The target is the zinc-ribbon domain-containing protein from Coprococcus.

Target sequence: MRWRTENMYCTRCGKEIRSDQKFCGNCGAKNVNYQEKNDLKEMIEKAAAGEENALEKIYNLTYVQGFAIALQMVKNEQDAMDIMQDAYISAFRNLKQIEDPKRLKSWFNCIVANKCKDWLKKKSQKRNMKRN

Starting minibinder sequence: NSNEDEDEFVKRLRKILRKIQLKQFKELLEIAKEKGMSEEIINEIKDIIEEVKQGDGKFYLYELLRLKKILFQ

The two are predicted to dock like this:
């Protein structure tokens, strides 16, 4: 089981390695975590600049979990799909806010959850105001 | 001017999202044909593709995930 990103271990020899190390200091193996983090950083930077292939990659990494969250929270397929559309517009506007590229998925899921919470508050307010 | 750039950005993102959906369903259609799926499944995917092309702005994520479960069980 892995901890937070600060506490990484070499996949070849098991020695502790920092996420900003390109190679393990003990055995010389490439740090898989370093390569993934830099690949994600480049993808996010390209997407923030509007590159279509990068935006597609972000979408493909995020839509399954994001939609599952939306559907679980609002219990309606059409409303969950509408929320996801709004979530992607918000996410793609705000990609520069991501401080840690490895948190892209959790960052997006928070956007979805917050939009669901806002939608649920509006629905509750409308139900409370409705008269028979 | 900055409001104009923001609107153009949103318009571009919506076009990109539509293109992504078209690509996803076109890929599902190819897979459904390869696996010899029923005419009902193939026609459903074709109908969704035409709806996405018409650009009504609707996301078809529920249909996508349902069809993926059917095709990849």
């Amino acid at each position: 089981m892995r901890w937070r990103t600060e506490n990484m271990y070499c996949t070849r020899c098991g020695k502790e390695i920092r996420s900003d190390q390109k190679f393990c200091g003990n055995c010389g193996a490439k740090n898989v975590n370093y390569q993934e983090k830099n690949d994600l950083k480049e993808m996010i930077e390209k997407a923030a600049a509007g590159e279509e292939n990068a935006l597609e990659k972000i979408y493909n990494l995020t839509y399954v979990q994001g939609f599952a969250i939306a559907l679980q929270m609002v219990k309606n397929e059409q409303d969950a799909m509408d929320i996801m559309q709004d979530a992607y517009i918000s996410a793609f506007r705000n990609l520069k806010q991501i401080e840690d590229p490895k948190r892209l998925k959790s960052w997006f899921n928070c956007i979805v959850a917050n939009k669901c919470k806002d939608w649920l508050k509006k629905k509750s307010q409308k139900r409370n105001m409705k008269r028979n | 001017n900055s409001n104009e750039d923001e609107d153009e950005f949103v318009k571009r993102l919506r076009k990109i999202l539509r293109k992504i959906q078209l690509k996803q369903f076109k890929e599902l259609l190819e897979i459904a044909k390869e696996k010899g799926m029923s005419e009902e499944i193939i026609n459903e995917i074709k109908d969704i593709i035409e709806e996405v092309k018409q650009g009504d702005g609707k996301f078809y994520l529920y249909e996508l995930l349902r069809l993926k479960k059917i095709l990849f069980q």

All structures and binding changes here are computed predictions, not experimental observations.

## Candidate 1

Binder L64 rests against target Y63, which binder K68 only grazes. How would L64V with K68I change the binder's engagement with the target?

Prediction: Engagement is about unchanged, so the starting design remains the baseline. V64 still meets Y63 and I68 hardly reaches it, suggesting that a smaller nonpolar side chain suffices at 64.

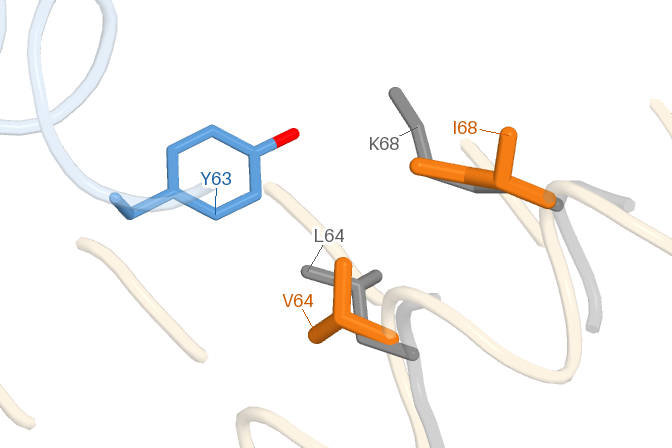
L64V and K68I beside target Y63, with old side chains gray, new ones orange and target residues blue. In every panel, a dashed line is a polar contact in that particular model; only those that persist from model to model count as bonds in the text.

## Candidate 2

Binder L17 touches target Y59 and Y88, while binder loop residue F59 nestles against M81, M84, Q85 and Y88. Do L17Y and F59V cost us any binding?

Prediction: Yes, much binding is lost. Y17 keeps its partners, but V59 only skims the target. Valine may be too short for this patch, although Y17 could share the blame.

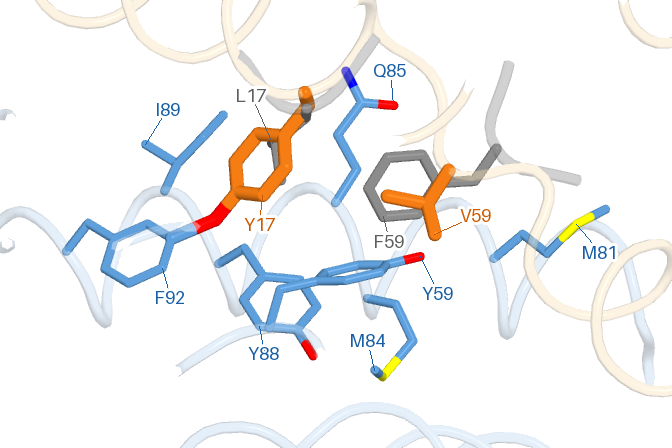
L17Y and F59V among target Y59, M81, M84, Q85 and Y88.

## Candidate 3

In the binder's first helix, K19 forms a salt bridge with target E52, and I20 lies against E56 and Y59. True or false: K19Y with I20N would cost some binding.

Prediction: True, and the loss is large. No reliable bound arrangement emerges, so the new contacts are unknown. Removing both a charge pair and nonpolar packing is a plausible cause.

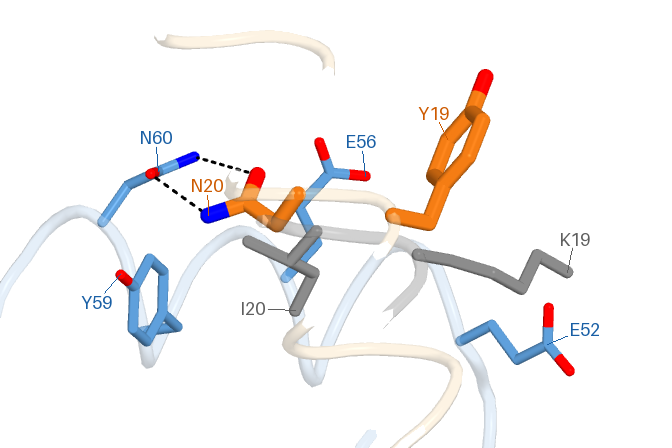
K19Y and I20N with target E52, E56, Y59 and N60.

## Candidate 4

Binder F9 leans on target R93, and binder I20 on E56 and Y59. How would F9Y with I20M change engagement?

Prediction: It stays about level, and neither mutation is kept. Y9 still covers R93, while M20 retains its partners and adds target L55. Flexible, nonpolar methionine seems an adequate substitute for isoleucine.

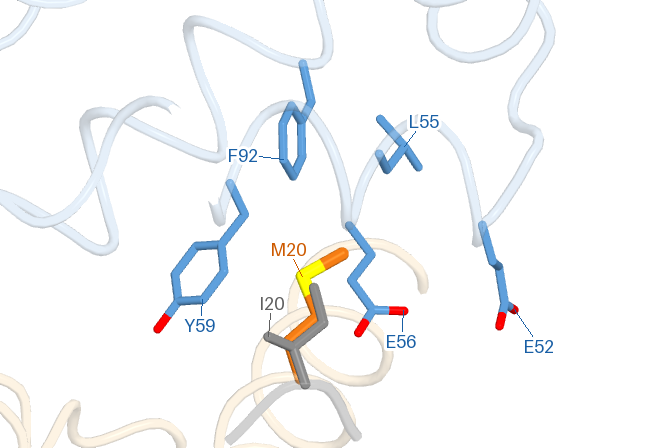
I20M near target L55, E56 and Y59.

## Candidate 5

Binder F9 contacts target R93, and binder loop residue G57 brushes Q85. Do F9I and G57T cost us anything in binding?

Prediction: No, binding holds, though the baseline is not replaced. I9 largely withdraws from R93, and T57 only brushes Q85. An aromatic ring at 9 appears dispensable.

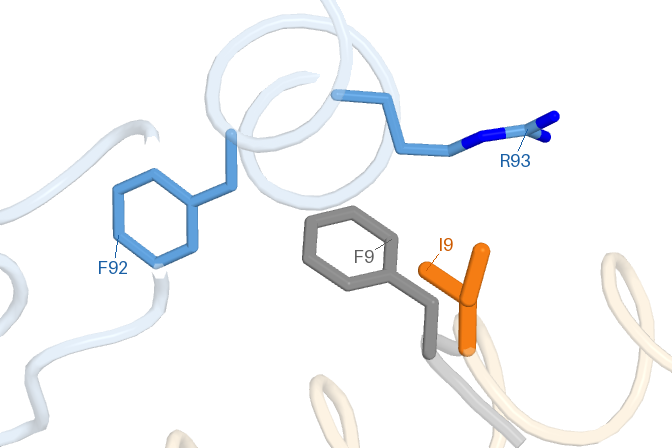
F9I beside target F92 and R93.

## Candidate 6

In the binder's third helix, L64 meets target Y63 and L65 meets F67. True or false: L64Y with L65I would sacrifice some binding.

Prediction: True, binding falls. Y64 stays on Y63, and I65 touches Y63 and F67. Elsewhere, binder L61 loses target M81, and binder Q24 switches its hydrogen bond from target Y59 to N60. The altered shapes may shift how the binder sits.

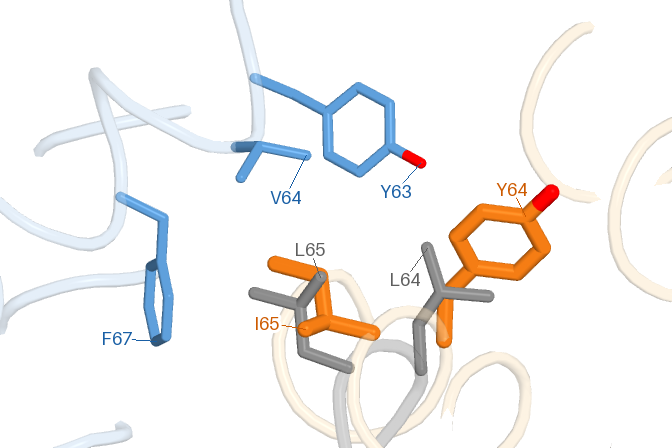
L64Y and L65I with target Y63, V64 and F67.

## Candidate 7

Binder I20 touches target E56 and Y59, and binder F59 covers M81, M84, Q85 and Y88. How would I20V with F59A affect engagement?

Prediction: It weakens sharply. V20 keeps its partners, but A59 reaches only M81, and binder L17 loses Y88. Stripping the ring back to a methyl group probably leaves a gap, though V20 may contribute.

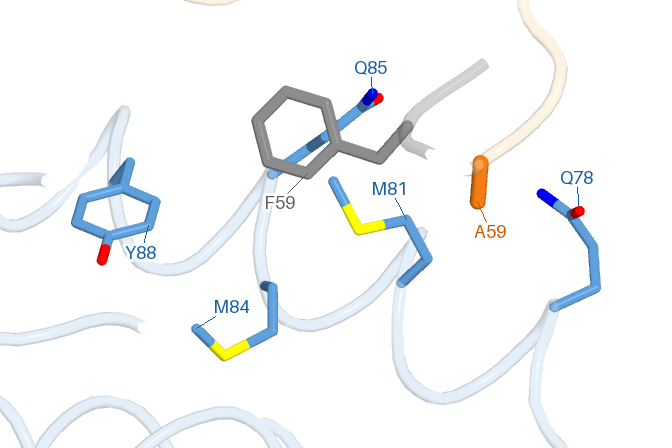
F59A among target M81, M84, Q85 and Y88.

## Candidate 8

Binder F9 rests on target R93, and binder Y62 on F67, E77 and M81. Is there a binding cost to F9W with Y62H?

Prediction: No, binding is about the same, and the baseline stands. W9 adds target G50, while H62 gives up M81 but hydrogen-bonds to E77. These gains and losses may cancel.

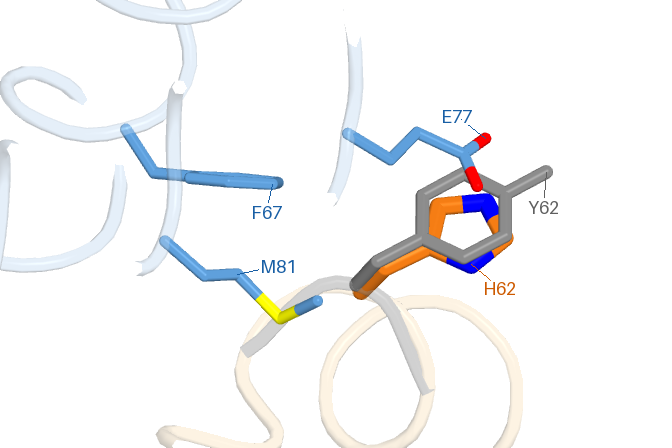
Y62H beside target F67, E77 and M81.

## Candidate 9

Binder Q24 lies against target Y59 and hydrogen-bonds to it, while binder K68 scarcely reaches Y63. True or false: Q24A with K68F would cost some binding.

Prediction: True, a great deal is lost. The complex cannot be modelled with confidence. Alanine cannot supply glutamine's hydrogen bond, which may matter, but the bulky F68 is not ruled out.

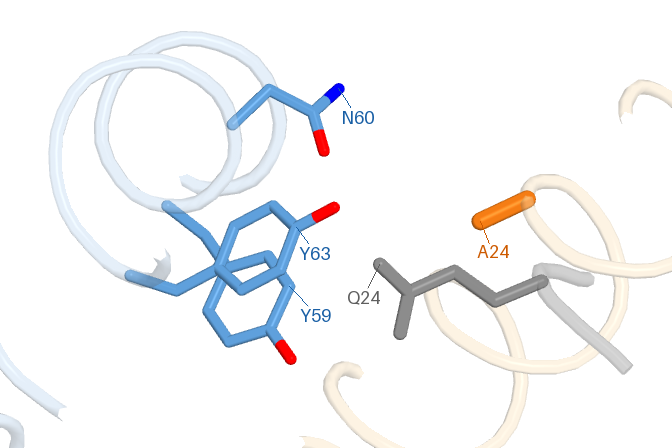
Q24A near target Y59, N60 and Y63.

## Candidate 10

Binder Y62 contacts target F67, E77 and M81, and binder L64 contacts Y63. How would Y62L with L64M change engagement?

Prediction: Engagement weakens. L62 loses M81, M64 stays on Y63, and binder Q24 trades its hydrogen bond to target Y59 for one to N60. As in candidate 6, this may signal a less favorable seating.

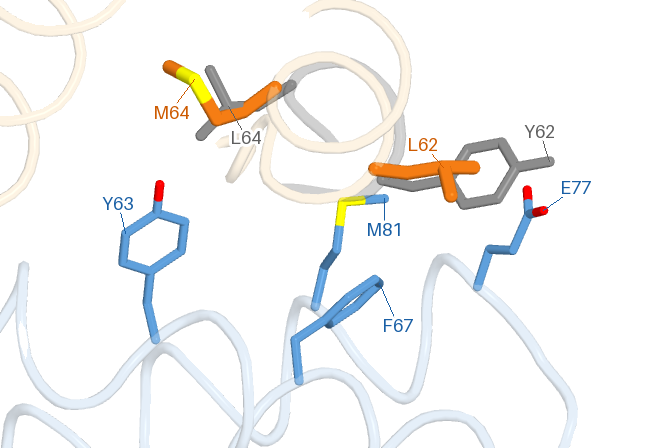
Y62L and L64M with target Y63, F67, E77 and M81.

## Candidate 11

Binder V10 sits against target I89, and binder Y62 against F67, E77 and M81. Do V10T and Y62A cost us any binding?

Prediction: No, binding improves, and both mutations enter the baseline. T10 hydrogen-bonds to target R93, whose salt bridge moves from binder E6 to D7. A62 keeps the tyrosine's partners. The added hydroxyl could help, or the small alanine could let the third helix settle more comfortably.

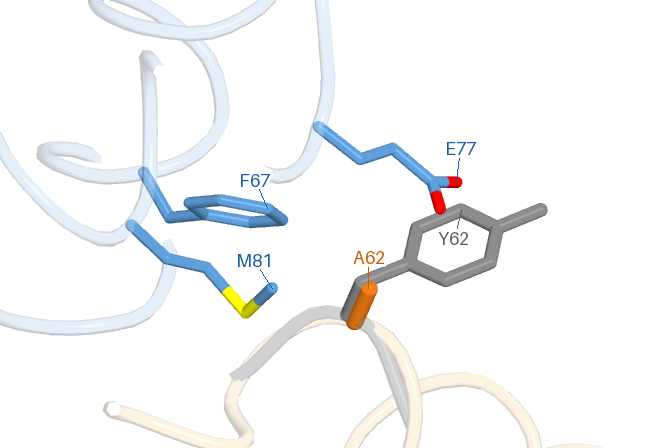
Y62A beside target F67, E77 and M81.

## Candidate 12

Binder L13 presses against target I89 and F92, and binder I20 against E56 and Y59. True or false: L13F with I20R would reduce binding.

Prediction: True, and severely. No trustworthy placement of the binder emerges. The larger side chains may crowd the first helix's contact face, but there are no contacts to confirm this.

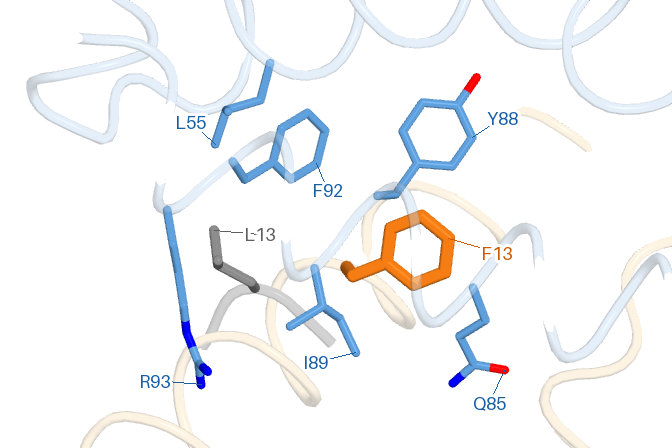
L13F among target Y88, I89, F92 and R93.

## Candidate 13

Binder I20 meets target E56 and Y59, while binder loop residue K58 grazes Q78. What would I20V with K58H do to engagement?

Prediction: It declines. V20 keeps its partners, and H58 hydrogen-bonds to Q78 and touches target M81. However, binder L17 loses target F92, and binder G57 loses its backbone hydrogen bond to Q85. Either thinner packing or a disturbed loop could be responsible.

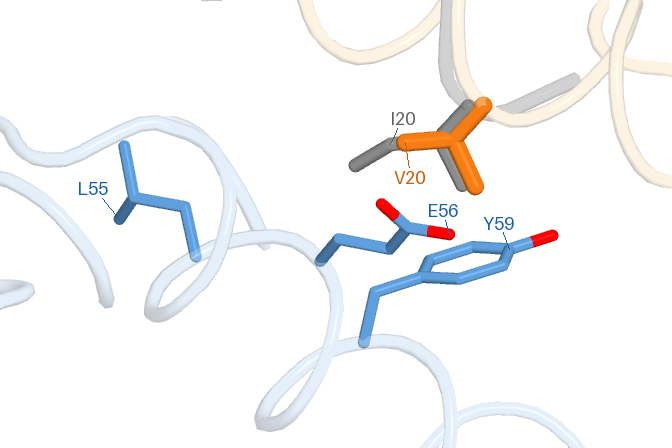
I20V near target L55, E56 and Y59.

## Candidate 14

Binder T10 hydrogen-bonds to target R93, and binder F59 now contacts target Y59, M81, M84, Q85 and Y88. Do T10S and F59Y cost us anything in binding?

Prediction: Yes, binding drops steeply. S10 preserves its bond, but the new tyrosine retains only M81 and Q85, and binder Q24 loses target Y59. The extra hydroxyl may fit poorly in this largely nonpolar patch.

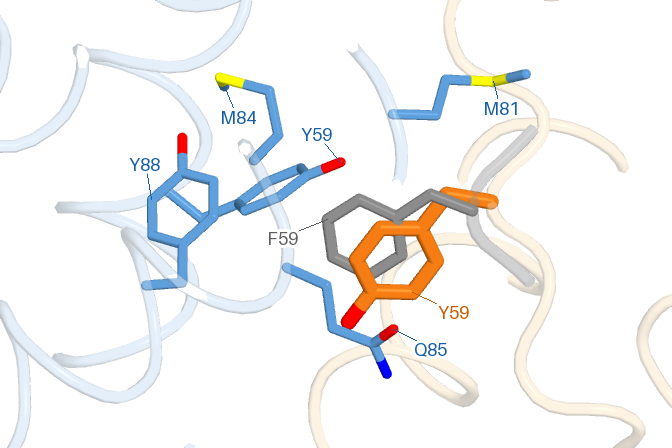
Binder F59Y among target Y59, M81, M84, Q85 and Y88.

## Candidate 15

Binder I16 touches target E52 and L55, and binder F59 occupies the patch around M84. True or false: I16M with F59I would forfeit some binding.

Prediction: True, binding is lost. M16 adds target F92, and I59 holds M84, Q85 and Y88, but both I59 and binder L61 lack contact with M81. Isoleucine's branch near the backbone may suit the loop poorly, or M16 may be at fault.

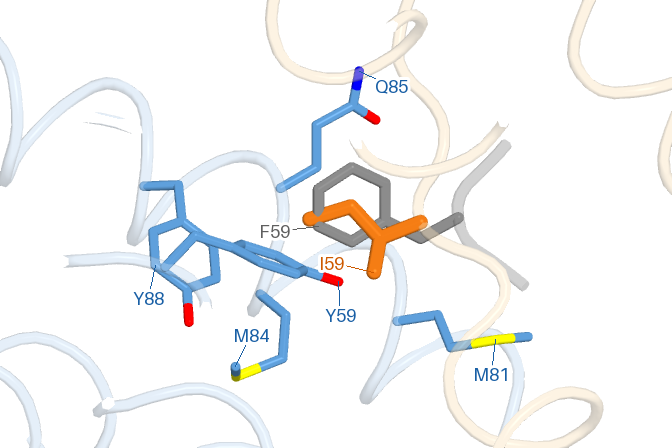
F59I among target M81, M84, Q85 and Y88.

## Candidate 16

Binder L13 rests on target I89 and F92, and binder F59 on target Y59, M81, M84, Q85 and Y88. How would L13I with F59L change engagement?

Prediction: It strengthens, and this becomes the baseline. I13 keeps its partners, and L59 holds M84, Q85 and Y88. New hydrogen bonds join binder Q21 to target Y59 and the binder's D56 backbone to Q85. Isoleucine at 59 has the same partners as leucine, so the benefit may come from finer shape differences or from I13.

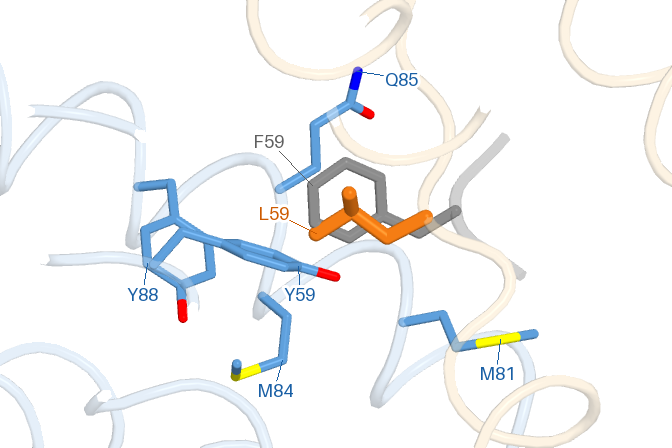
F59L among target M81, M84, Q85 and Y88.

## Candidate 17

Binder L17 and L59 both contact target Y88, and L59 also meets M84 and Q85. Do L17A and L59G carry a binding cost?

Prediction: Yes, a heavy one. A17 makes no lasting contact, G59 merely brushes target M81, and hydrogen bonds to target Y59 and Q85 are lost. Removing both leucines probably hollows out the interface.

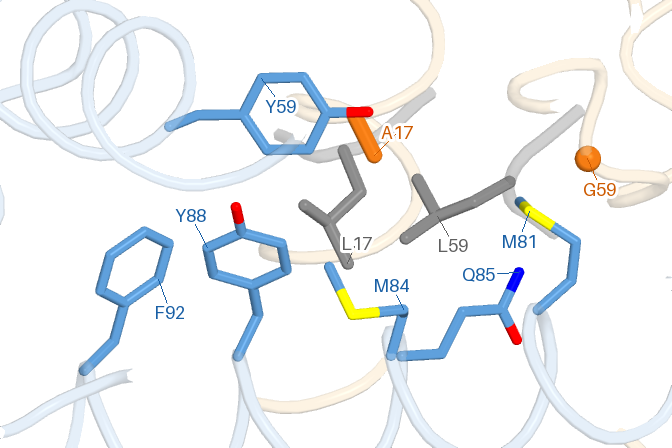
L17A and L59G with target Y59, M81, M84, Q85 and Y88.

## Candidate 18

Binder T10 touches target I89 and hydrogen-bonds to R93, while binder K26 has no stable target partner. True or false: T10V with K26R would cost some binding.

Prediction: False, binding is retained, and the baseline stays. V10 keeps I89 without the hydrogen bond, R26 remains unengaged, and R93 pairs with binder E6 again. The hydroxyl seems optional, which points tentatively to Y62A as the source of candidate 11's gain.

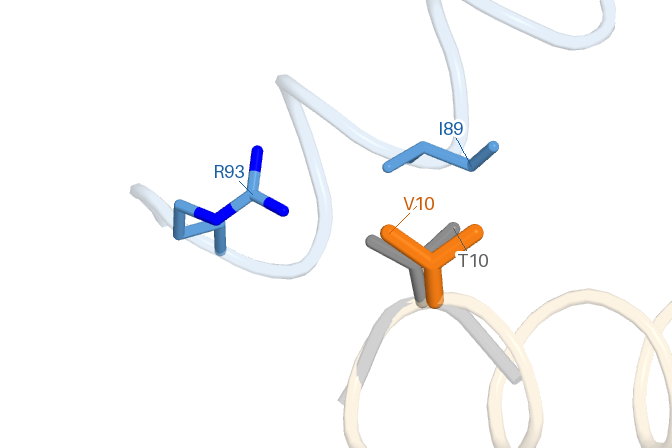
T10V beside target I89 and R93.

## Candidate 19

Binder L17 lies against target Y88, and binder I20 against E56 and Y59. How would L17T with I20K alter engagement?

Prediction: It weakens. K20 keeps its partners and hydrogen-bonds to target N60, but T17 has no persistent contact. The new bond may not repay the nonpolar packing lost at Y88.

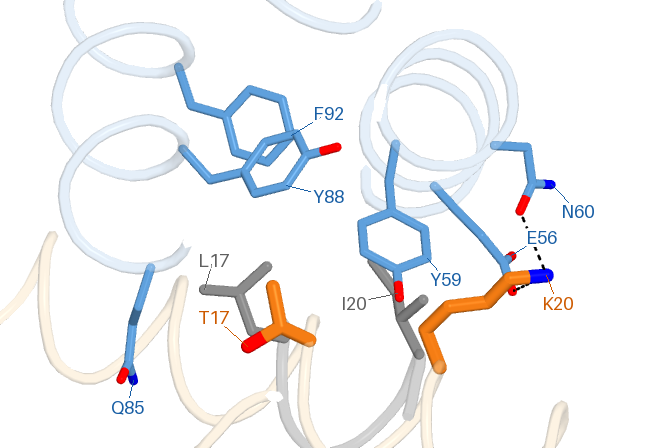
L17T and I20K with target E56, Y59, N60 and Y88.

## What this target wants

The best design is candidate 16, which carries V10T, L13I, F59L and Y62A. It is predicted to bind far better than the start, with a confidently modelled interface.

Final sequence: NSNEDEDEFTKRIRKILRKIQLKQFKELLEIAKEKGMSEEIINEIKDIIEEVKQGDGKLYLAELLRLKKILFQ

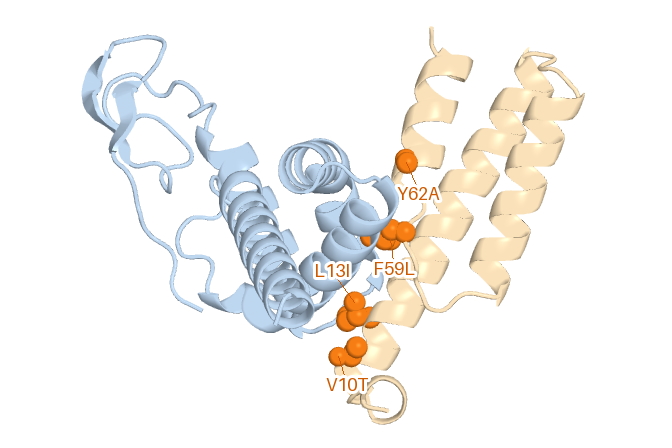
The final complex, with the target pale blue, the binder pale orange and side chains that differ from the start as orange spheres.

The predictions favor a nonpolar stripe along the binder's first helix: isoleucine or leucine at 13 against target I89 and F92, leucine at 17 against Y88, and isoleucine or methionine at 20 against E56 and Y59. Polar contacts border it, with binder K19 and K23 pairing with target E52 and E56, and binder Q21 and Q24 hydrogen-bonding to target Y59.

At binder loop position 59, they favor leucine or phenylalanine against target M84, Q85 and Y88. In the third helix, leucines at 61, 64 and 65 cover target Y63 and F67, and alanine suffices at 62. Binder positions 9 and 10 tolerate some variety.

Designs fare worse with small, beta-branched or hydroxyl-bearing residues at 59, with L17 or Q24 replaced, or with longer side chains at 64. Because every mutation comes paired with another, these preferences remain inferences.